# Reading a nanobody interface on an SRPBCC domain

The target is an SRPBCC domain-containing protein from the Bacteroidota/Chlorobiota group, possibly just one domain of the full protein. Its site combines a helical stretch from Phe113 to Asn130 with neighbouring strands and loops, and mixes hydrophobic and charged side chains.

Target sequence: MADINHRITIKASAKKIYELIATKEGIQKWLTKEDGWKIKGKENLGDTLLFYFGENHHEMRVSKLETNKEVKWDCTVGHPEWIGTSVTFIIESKGDENILHFAHKGWTKQTNFFKQCNQVWEGSLIDIKNVVEAK

Starting nanobody (VHH): QVQLVESGGGLVQAGDSLRLSCAASGLRPRTAIMGWFRQAPGREREFVASIRYDGDTDYGTDSVKGRFAISRDNAKNTMYLQMNSLKPEDTAVYYCAALQLYLFRPGRLYWGQGTQVTVSS

Modelled complex:
């Protein structure tokens, strides 16, 4: 089993960071600026978010939702290497800043697609920081 | 949208060096793999070299070992190919390429218009 792990320090409130990762509107501001993608479904605990890109989609079940602290998604439908993996965002207070801890856990191998996702996730955290700090 | 513009080609003598540049716009550099391909007349387009945002490189196995060096300047969103000890068989149109990576789908490949390199004996 292999995991993708990233962390980034963000000069913004936990509430603002949480809104970007826990709501469809928030997720749309930073998650991959791909042409033609859509996000559907619901973002409540136990619900499924659906990420469409052309004729393909991923289904991510919201398996943990702790206000201003944690969001977890489990992949149930999508690319074969994603199925059975989980994505987690954890917000840690550090003085007057917050640290966003990211993980994409449960990969069976470190494939080329794993390496691609590792790189894109790192960029996504930077996008989250830029969006929330741009006030 | 994404535009790739090559420069630095020209006519040189065997044994000379050239440095090609590729300026990118509209590309998200952190999530893009950039590279060079070349095409000689009557031949298929051939992989020369590629480079990731973190500097990790790959080279084609049959023509370029030890003579060419790829690099990128992420702040300028520009990639370079240093070509040393040039040979007439390196004569080709050199194309800048970029593979934009995504989480949910295969990457998308973009091409420049190409720059001619001619190596005379």
């Amino acid at each position: 089993m292999a995991d993708i792990n990233h962390r980034i320090t963000i000069k913004a409130s936990a509430k603002k960071i949480y809104e970007l990762i826990a709501t469809k509107e928030g997720i749309q501001k930073w998650l991959t600026k791909e042409d033609g993608w859509k996000i559907k479904g619901k973002e409540n605990l136990g619900d499924t978010l659906l990420f469409y890109f052309g004729e393909n989609h991923h289904e991510m079940r919201v398996s943990k939702l702790e206000t201003n602290k944690e969001v977890k998604w489990d992949c149930t439908v999508g690319h074969p290497e994603w199925i059975g993996t989980s994505v987690t965002f954890i917000i840690e207070s550090k003085g007057d800043e917050n640290i966003l801890h990211f993980a994409h856990k449960g990969w069976t191998k470190q494939t080329n697609f794993f390496k691609q996702c590792n790189q894109v996730w790192e960029g996504s955290l930077i996008d989250i920081k830029n969006v929330v700090e741009a006030k | 949208q994404v535009q790739l513009v090559e420069s630095g080609g020209g006519l040189v003598q065997a044994g000379d060096s050239l440095r090609l540049s590729c300026a990118a716009s509209g590309l998200r550099p952190r999530t893009a793999i950039m590279g060079w391909f070349r095409q000689a007349p009557g031949r298929e387009r051939e992989f020369v070299a590629s480079i990731r945002y973190d500097g990790d490189t790959d080279y084609g196995t049959d023509s370029v070992k030890g003579r060419f060096a790829i690099s990128r300047d992420n702040a300028k969103n520009t990639m370079y190919l240093q070509m040393n000890s040039l040979k007439p068989e390196d004569t080709a149109v050199y194309y800048c390429a970029a593979l934009q990576l995504y989480l949910f789908r295969p990457g998308r490949l973009y091409w420049g218009q190409g720059t001619q390199v001619t190596v005379s004996s």

Numbering runs sequentially along each chain, without an antibody scheme. All structures and binding effects are model predictions, and experiments might disagree.

Initially, the binder's CDR1 lies against target Gln119, Val120 and Ile126, while CDR3 places Leu103 and Phe104 among mostly hydrophobic residues. Each candidate is made from, and compared with, the best design so far: the parent. Mutations always refer to the binder.

## 1. R30G and G107S

The candidate carrying R30G and G107S scores below the parent. In the parent, CDR1's Arg30 rests on target Ile126 and hydrogen-bonds through its backbone to Gln119, while CDR3's Gly107 only grazes target Gln116. The candidate has no reliable modelled placement. Glycine may cost packing and loosen CDR1, but the two mutations cannot be separated.

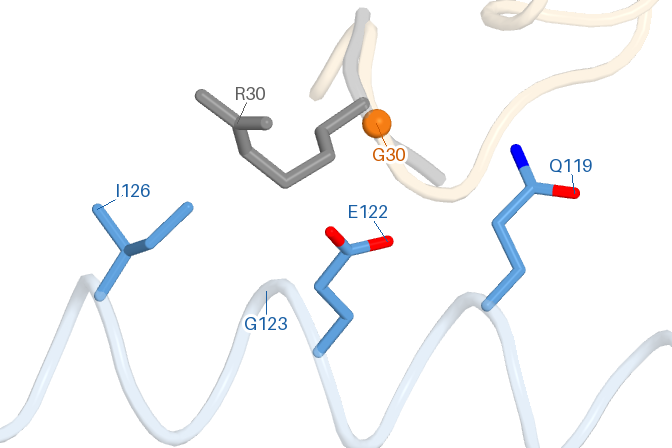
R30G, laid onto the parent's pose near target Gln119, Gly123 and Ile126, with the old side chain gray, the new one orange and target residues blue. In every panel, a dashed line is a polar contact in that particular model; the text counts only contacts that most of the models share.

## 2. A32T and Y53F

With A32T and Y53F, predicted binding is essentially unchanged. Binder Ala32 (CDR1) and Tyr53 (CDR2) both skim target Gln119. Phenylalanine does the same, and threonine finds no lasting contact. Binder Arg52 and Leu101 now lean on Gln119, while Arg105 stops packing against target Glu34. Such peripheral changes seem to matter little, and the parent stays.

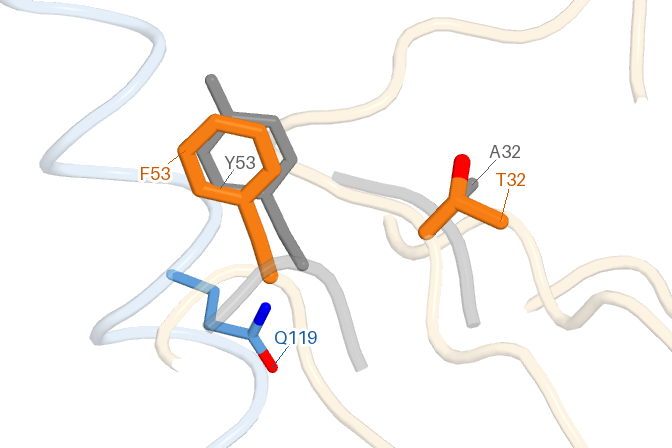
A32T and Y53F beside target Gln119.

## 3. A32G and L101I

Combining A32G and L101I gives a predicted loss. Binder Ala32 is marginal to the parent's interface, whereas CDR3's Leu101 lies against target Gln116. Glycine adds flexibility and isoleucine branches close to the backbone, so either might disturb its loop. With no dependable pose for the candidate, contacts cannot settle the question.

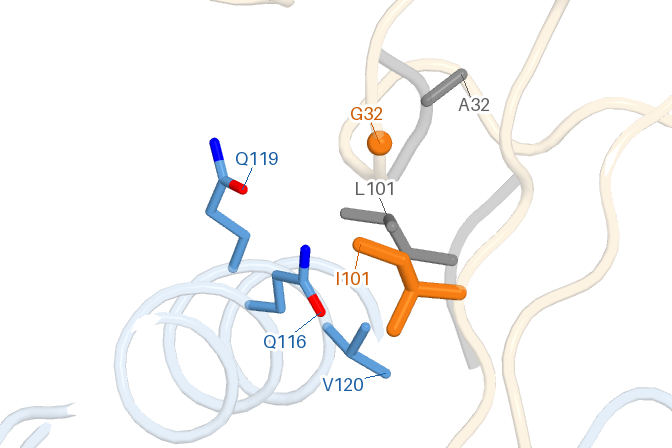
L101I and A32G near target Gln116, Gln119 and Val120.

## 4. R105M

R105M scores level with the parent. CDR3's Arg105 forms a salt bridge with target Glu34 and touches Phe53. Methionine gives up the charge and lies against target Trp37 and Phe53. Binder Phe104 also reaches Trp37, and Leu103 gains a backbone hydrogen bond to target Trp82. These contacts may offset the salt bridge, or it may be worth little. Arginine is retained.

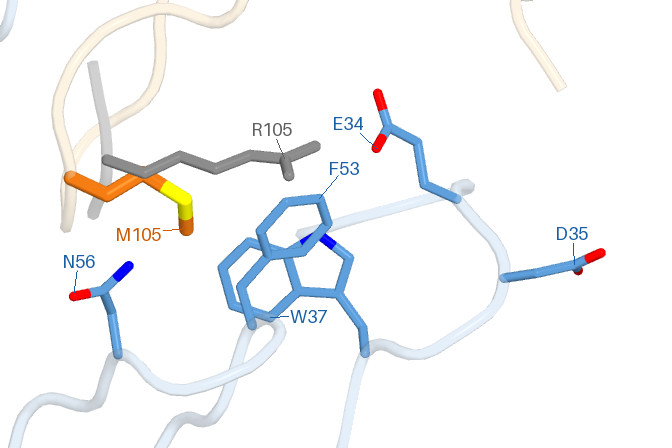
R105M with target Glu34, Trp37 and Phe53.

## 5. L103Y

For L103Y, the prediction is a loss. CDR3's Leu103 sits in a hydrophobic pocket formed by target Trp82, Cys117, Val120 and Trp121. The tyrosine candidate cannot be placed with confidence, so any explanation is tentative. Burying a hydroxyl without a hydrogen-bond partner is costly, and that may be the difficulty here.

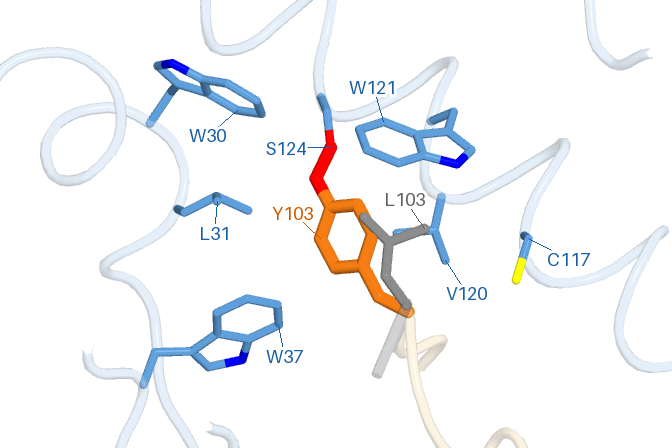
L103Y among target Leu31, Cys117, Val120 and Trp121.

## 6. R28Y and R30T

R28Y and R30T, both in CDR1, produce a large predicted gain. Where binder Arg28 only brushes target Lys33, tyrosine packs against it and hydrogen-bonds to its backbone. Thr30 gives up arginine's backbone bond to target Gln119 but nestles against Gly123, Ile126 and Asp127, hydrogen-bonding to Asp127 and the Gly123 backbone. A short polar side chain plausibly suits this spot, since glycine lets it approach the helix closely.

Elsewhere, binder Thr31 reaches target Gly123, Tyr53 meets Ile126, and Arg52 forms a salt bridge with Glu122, although Phe104 leaves target Leu31. The pair shares the credit and is carried into the new parent.

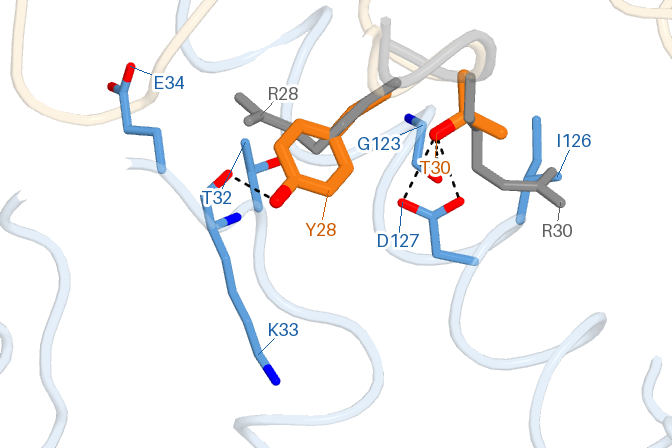
R30T and R28Y near target Lys33, Gly123, Ile126 and Asp127, with the old binder laid onto the new pose.

## 7. Y53Q and F104M

Together, Y53Q and F104M score below the new parent. At binder position 53, glutamine only skims the target's Ile126, where tyrosine packs. Binder Phe104 lies among target Trp37, Phe51, Phe53, His58 and Trp82; methionine keeps Phe53 and His58 and adds His57, but misses the rest. Binder Thr30 also loses its bond to target Gly123. Removing either ring could be responsible.

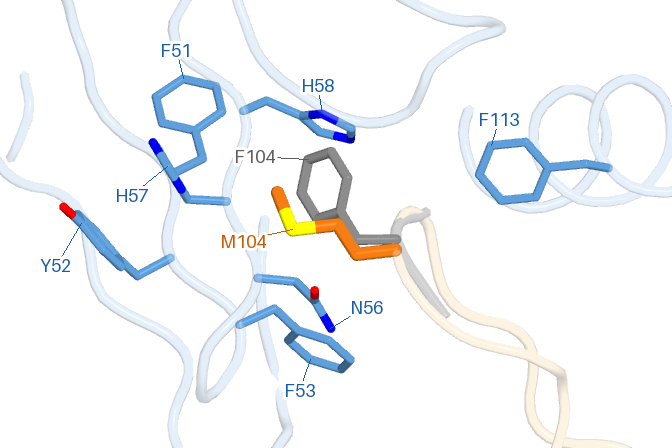
F104M with target Phe51, Phe53, His57 and His58.

## 8. Y102L and F104L

The CDR3 pair Y102L and F104L brings a predicted loss. Leu102 preserves tyrosine's packing on target Glu34 and its backbone bond to Gln116, but has no hydroxyl to hydrogen-bond with Glu34. Leu104 still reaches target Trp37, His58 and Trp82, but loses Phe51 and Phe53. Leucine appears to be an incomplete substitute at one or both positions.

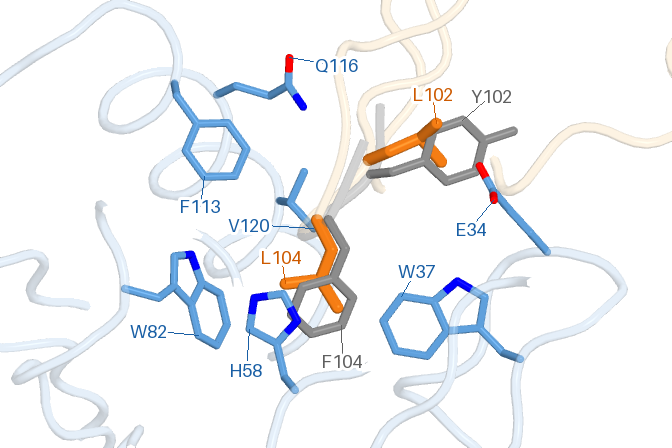
F104L and Y102L near target Glu34, Trp37, His58 and Trp82.

## 9. R52H and L103I

When R52H accompanies L103I, the candidate scores below the parent. CDR2's Arg52 loses its salt bridge with target Glu122, and the shorter, usually neutral histidine only grazes Gln119. Binder Ile103 touches the same pocket residues as leucine. The lost salt bridge is the visible difference, though isoleucine's shape may also fit less well.

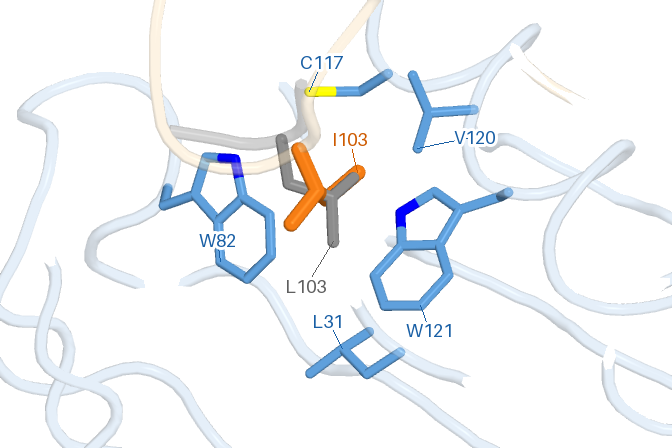
L103I among target Trp82, Cys117, Val120 and Trp121.

## 10. F104W and G107S

F104W with G107S makes no clear predicted difference, and the parent is kept. Binder Trp104 contacts target Phe53 and His58 but loses Trp37, Phe51 and Trp82; its broad ring may compensate for having fewer neighbours. Ser107, like glycine, stays at the fringe of target Gln116. Its apparent tolerance here hints that R30G caused the first candidate's loss, although the parents differ.

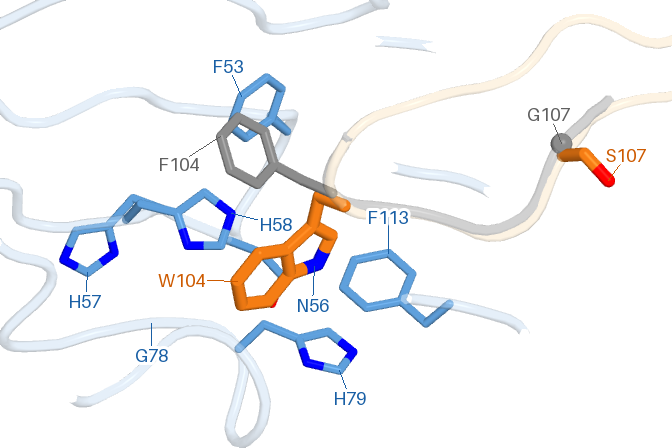
F104W and G107S, with target Phe53, Asn56, His57 and His58.

## 11. L103F and R105E

L103F and R105E score above the parent. Binder Phe103 keeps target Trp82, Val120 and Trp121, trades Cys117 for Leu31 and Phe53, and adds a backbone hydrogen bond to His58. A nonpolar ring probably suits this aromatic pocket, which would point to the hydroxyl as tyrosine's earlier problem.

In this parent, binder Arg105 offers only a backbone bond to target Gln116; glutamate keeps it and adds a hydrogen bond to Asn56. Binder Phe104 shifts from target Phe53 and Trp82 toward Asn56, Tyr102 meets Trp37, and Tyr28 hydrogen-bonds to Glu34. Both mutations are carried forward, their separate contributions unknown.

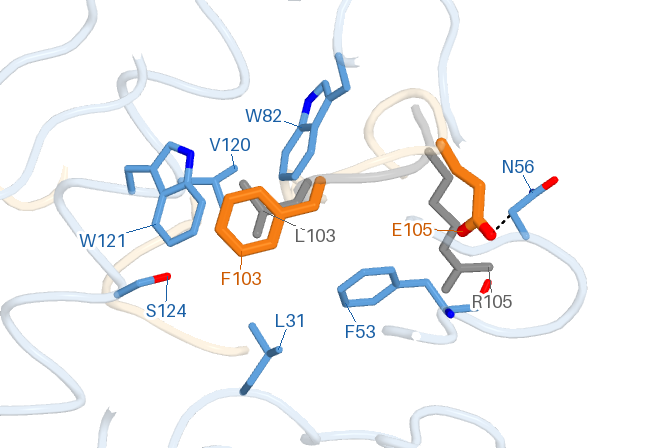
L103F and R105E with target Leu31, Phe53, Asn56, Trp82 and Trp121.

## 12. T31N and G107Y

A large predicted loss follows from T31N and G107Y. Binder Thr31 rests on target Val120 and Gly123, whereas asparagine retains only Val120. Tyr107, despite its bulk, hardly reaches target Gln116. CDR3 gains some contacts, but hydrogen bonds disappear from binder Tyr28 to target Glu34, Thr30 to Gly123, and Glu105 to Asn56. Either mutation may have unsettled how the loops sit.

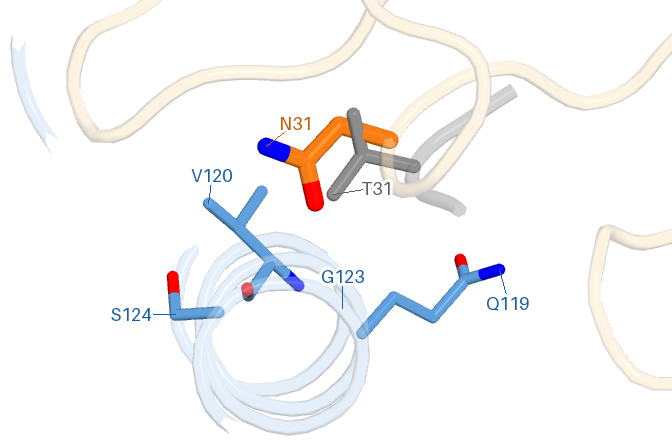
T31N near target Gln119, Val120, Gly123 and Ser124.

## 13. D54T

D54T, in CDR2, yields a predicted gain. Binder Asp54 holds a negative charge close to target Glu122, while neutral threonine packs against that residue. Relief of charge repulsion is the likely reason. The gain comes even though binder Glu105 loses its bond to target Asn56, suggesting that bond is dispensable. Thr54 joins the parent.

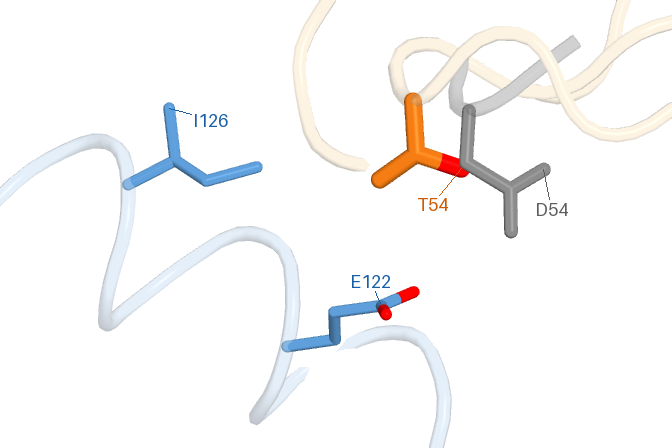
D54T beside target Glu122 and Ile126.

## 14. T30A

T30A scores far below the parent. Alanine still touches target Gly123 and Ile126, but loses all contact with Asp127 and the hydrogen bond to the Gly123 backbone. Binder Tyr28 also loses its bond to target Glu34, and binder Asp56 comes near the like-charged Glu122. Because this mutation stands alone, it strongly suggests that threonine's hydroxyl helps anchor CDR1.

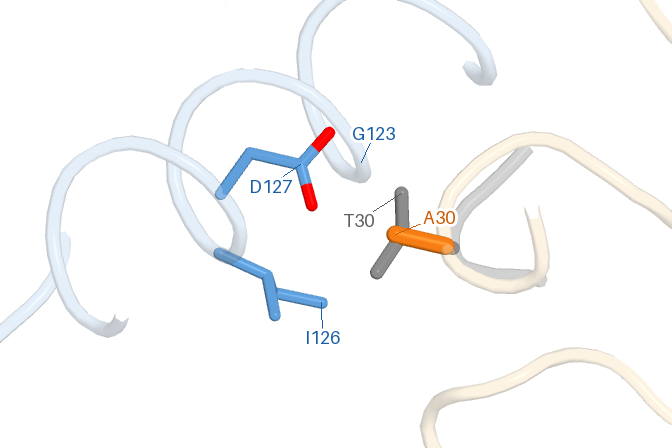
T30A with target Gly123, Ile126 and Asp127.

## 15. T54I and F103I

Pairing T54I with F103I leads to a predicted loss. Binder Ile54 only brushes target Glu122, where threonine packs. Ile103 regains target Cys117 but loses Leu31 and the backbone bond to His58. Binder Phe104 moves from target His79 back to Phe53 and Trp82, and Tyr28's bond to Glu34 disappears. Isoleucine may fill the pocket less well than phenylalanine, though position 54 could also contribute.

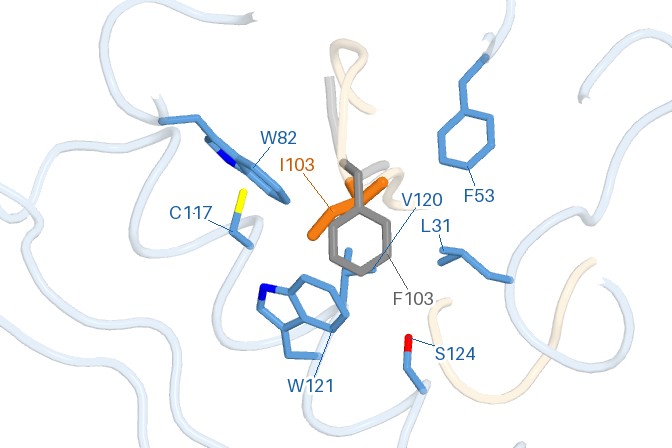
F103I among target Leu31, Phe53, Trp82, Cys117 and Trp121.

## 16. Y28S and F104I

With Y28S and F104I, the candidate scores below the parent. Serine appears too short to reproduce binder Tyr28's packing and hydrogen bonds with target Lys33 and Glu34. Ile104 keeps target Asn56 and His58 but loses His79, and binder Phe103 loses its backbone bond to His58. Both mutations shrink the contact surface, so either could explain the result.

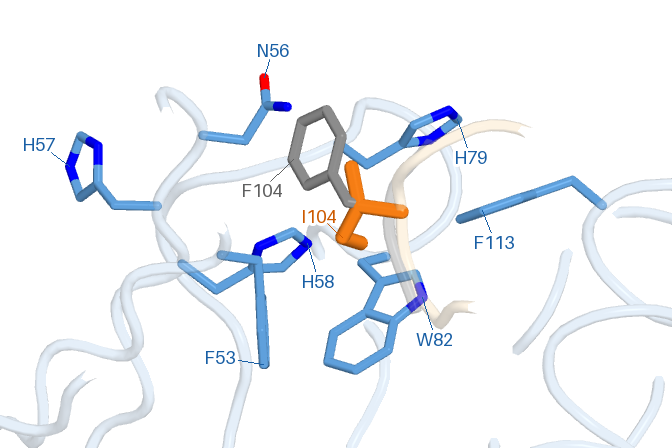
F104I near target Asn56, His58 and His79.

## What this target wants

The best design is candidate 13, which carries R28Y, R30T, D54T, L103F and R105E. It scores far above the start and has a confidently predicted interface.

Final sequence: QVQLVESGGGLVQAGDSLRLSCAASGLYPTTAIMGWFRQAPGREREFVASIRYTGDTDYGTDSVKGRFAISRDNAKNTMYLQMNSLKPEDTAVYYCAALQLYFFEPGRLYWGQGTQVTVSS

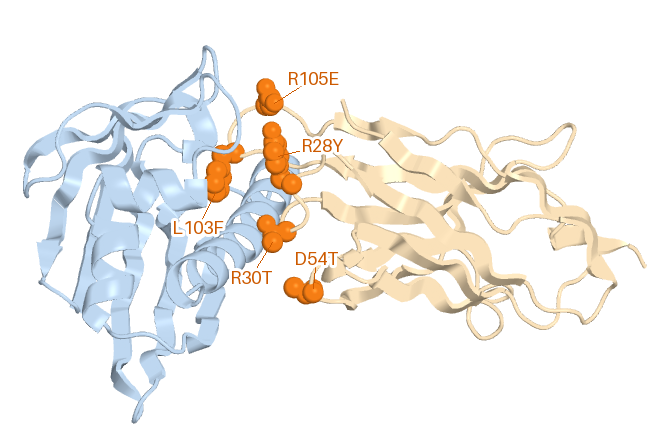
The final complex, with the target pale blue, the binder pale orange and side chains that differ from the start as orange spheres.

In CDR1, the predictions favor a small hydrogen-bonding side chain at position 30, with threonine meeting target Gly123 and Asp127. They also favor keeping Thr31 against the helix and Tyr28 against target Lys33 and Glu34, though evidence for these comes from paired mutations. In CDR2, they favor neutral threonine at position 54 beside target Glu122, with Tyr53 retained against Ile126.

In CDR3, the preferred design puts Phe103 in the hydrophobic pocket around target Trp82, Val120 and Trp121, flanked by aromatic residues at 102 and 104. Position 105 seems more permissive, contributing through its backbone in the final model.

The clearest things to avoid, by these predictions, are losing the hydroxyl at binder position 30, adding one to the ring at 103, and placing negative charge next to target Glu122. Every candidate with a nonaromatic residue at 104 also scores below its parent, though always alongside another mutation.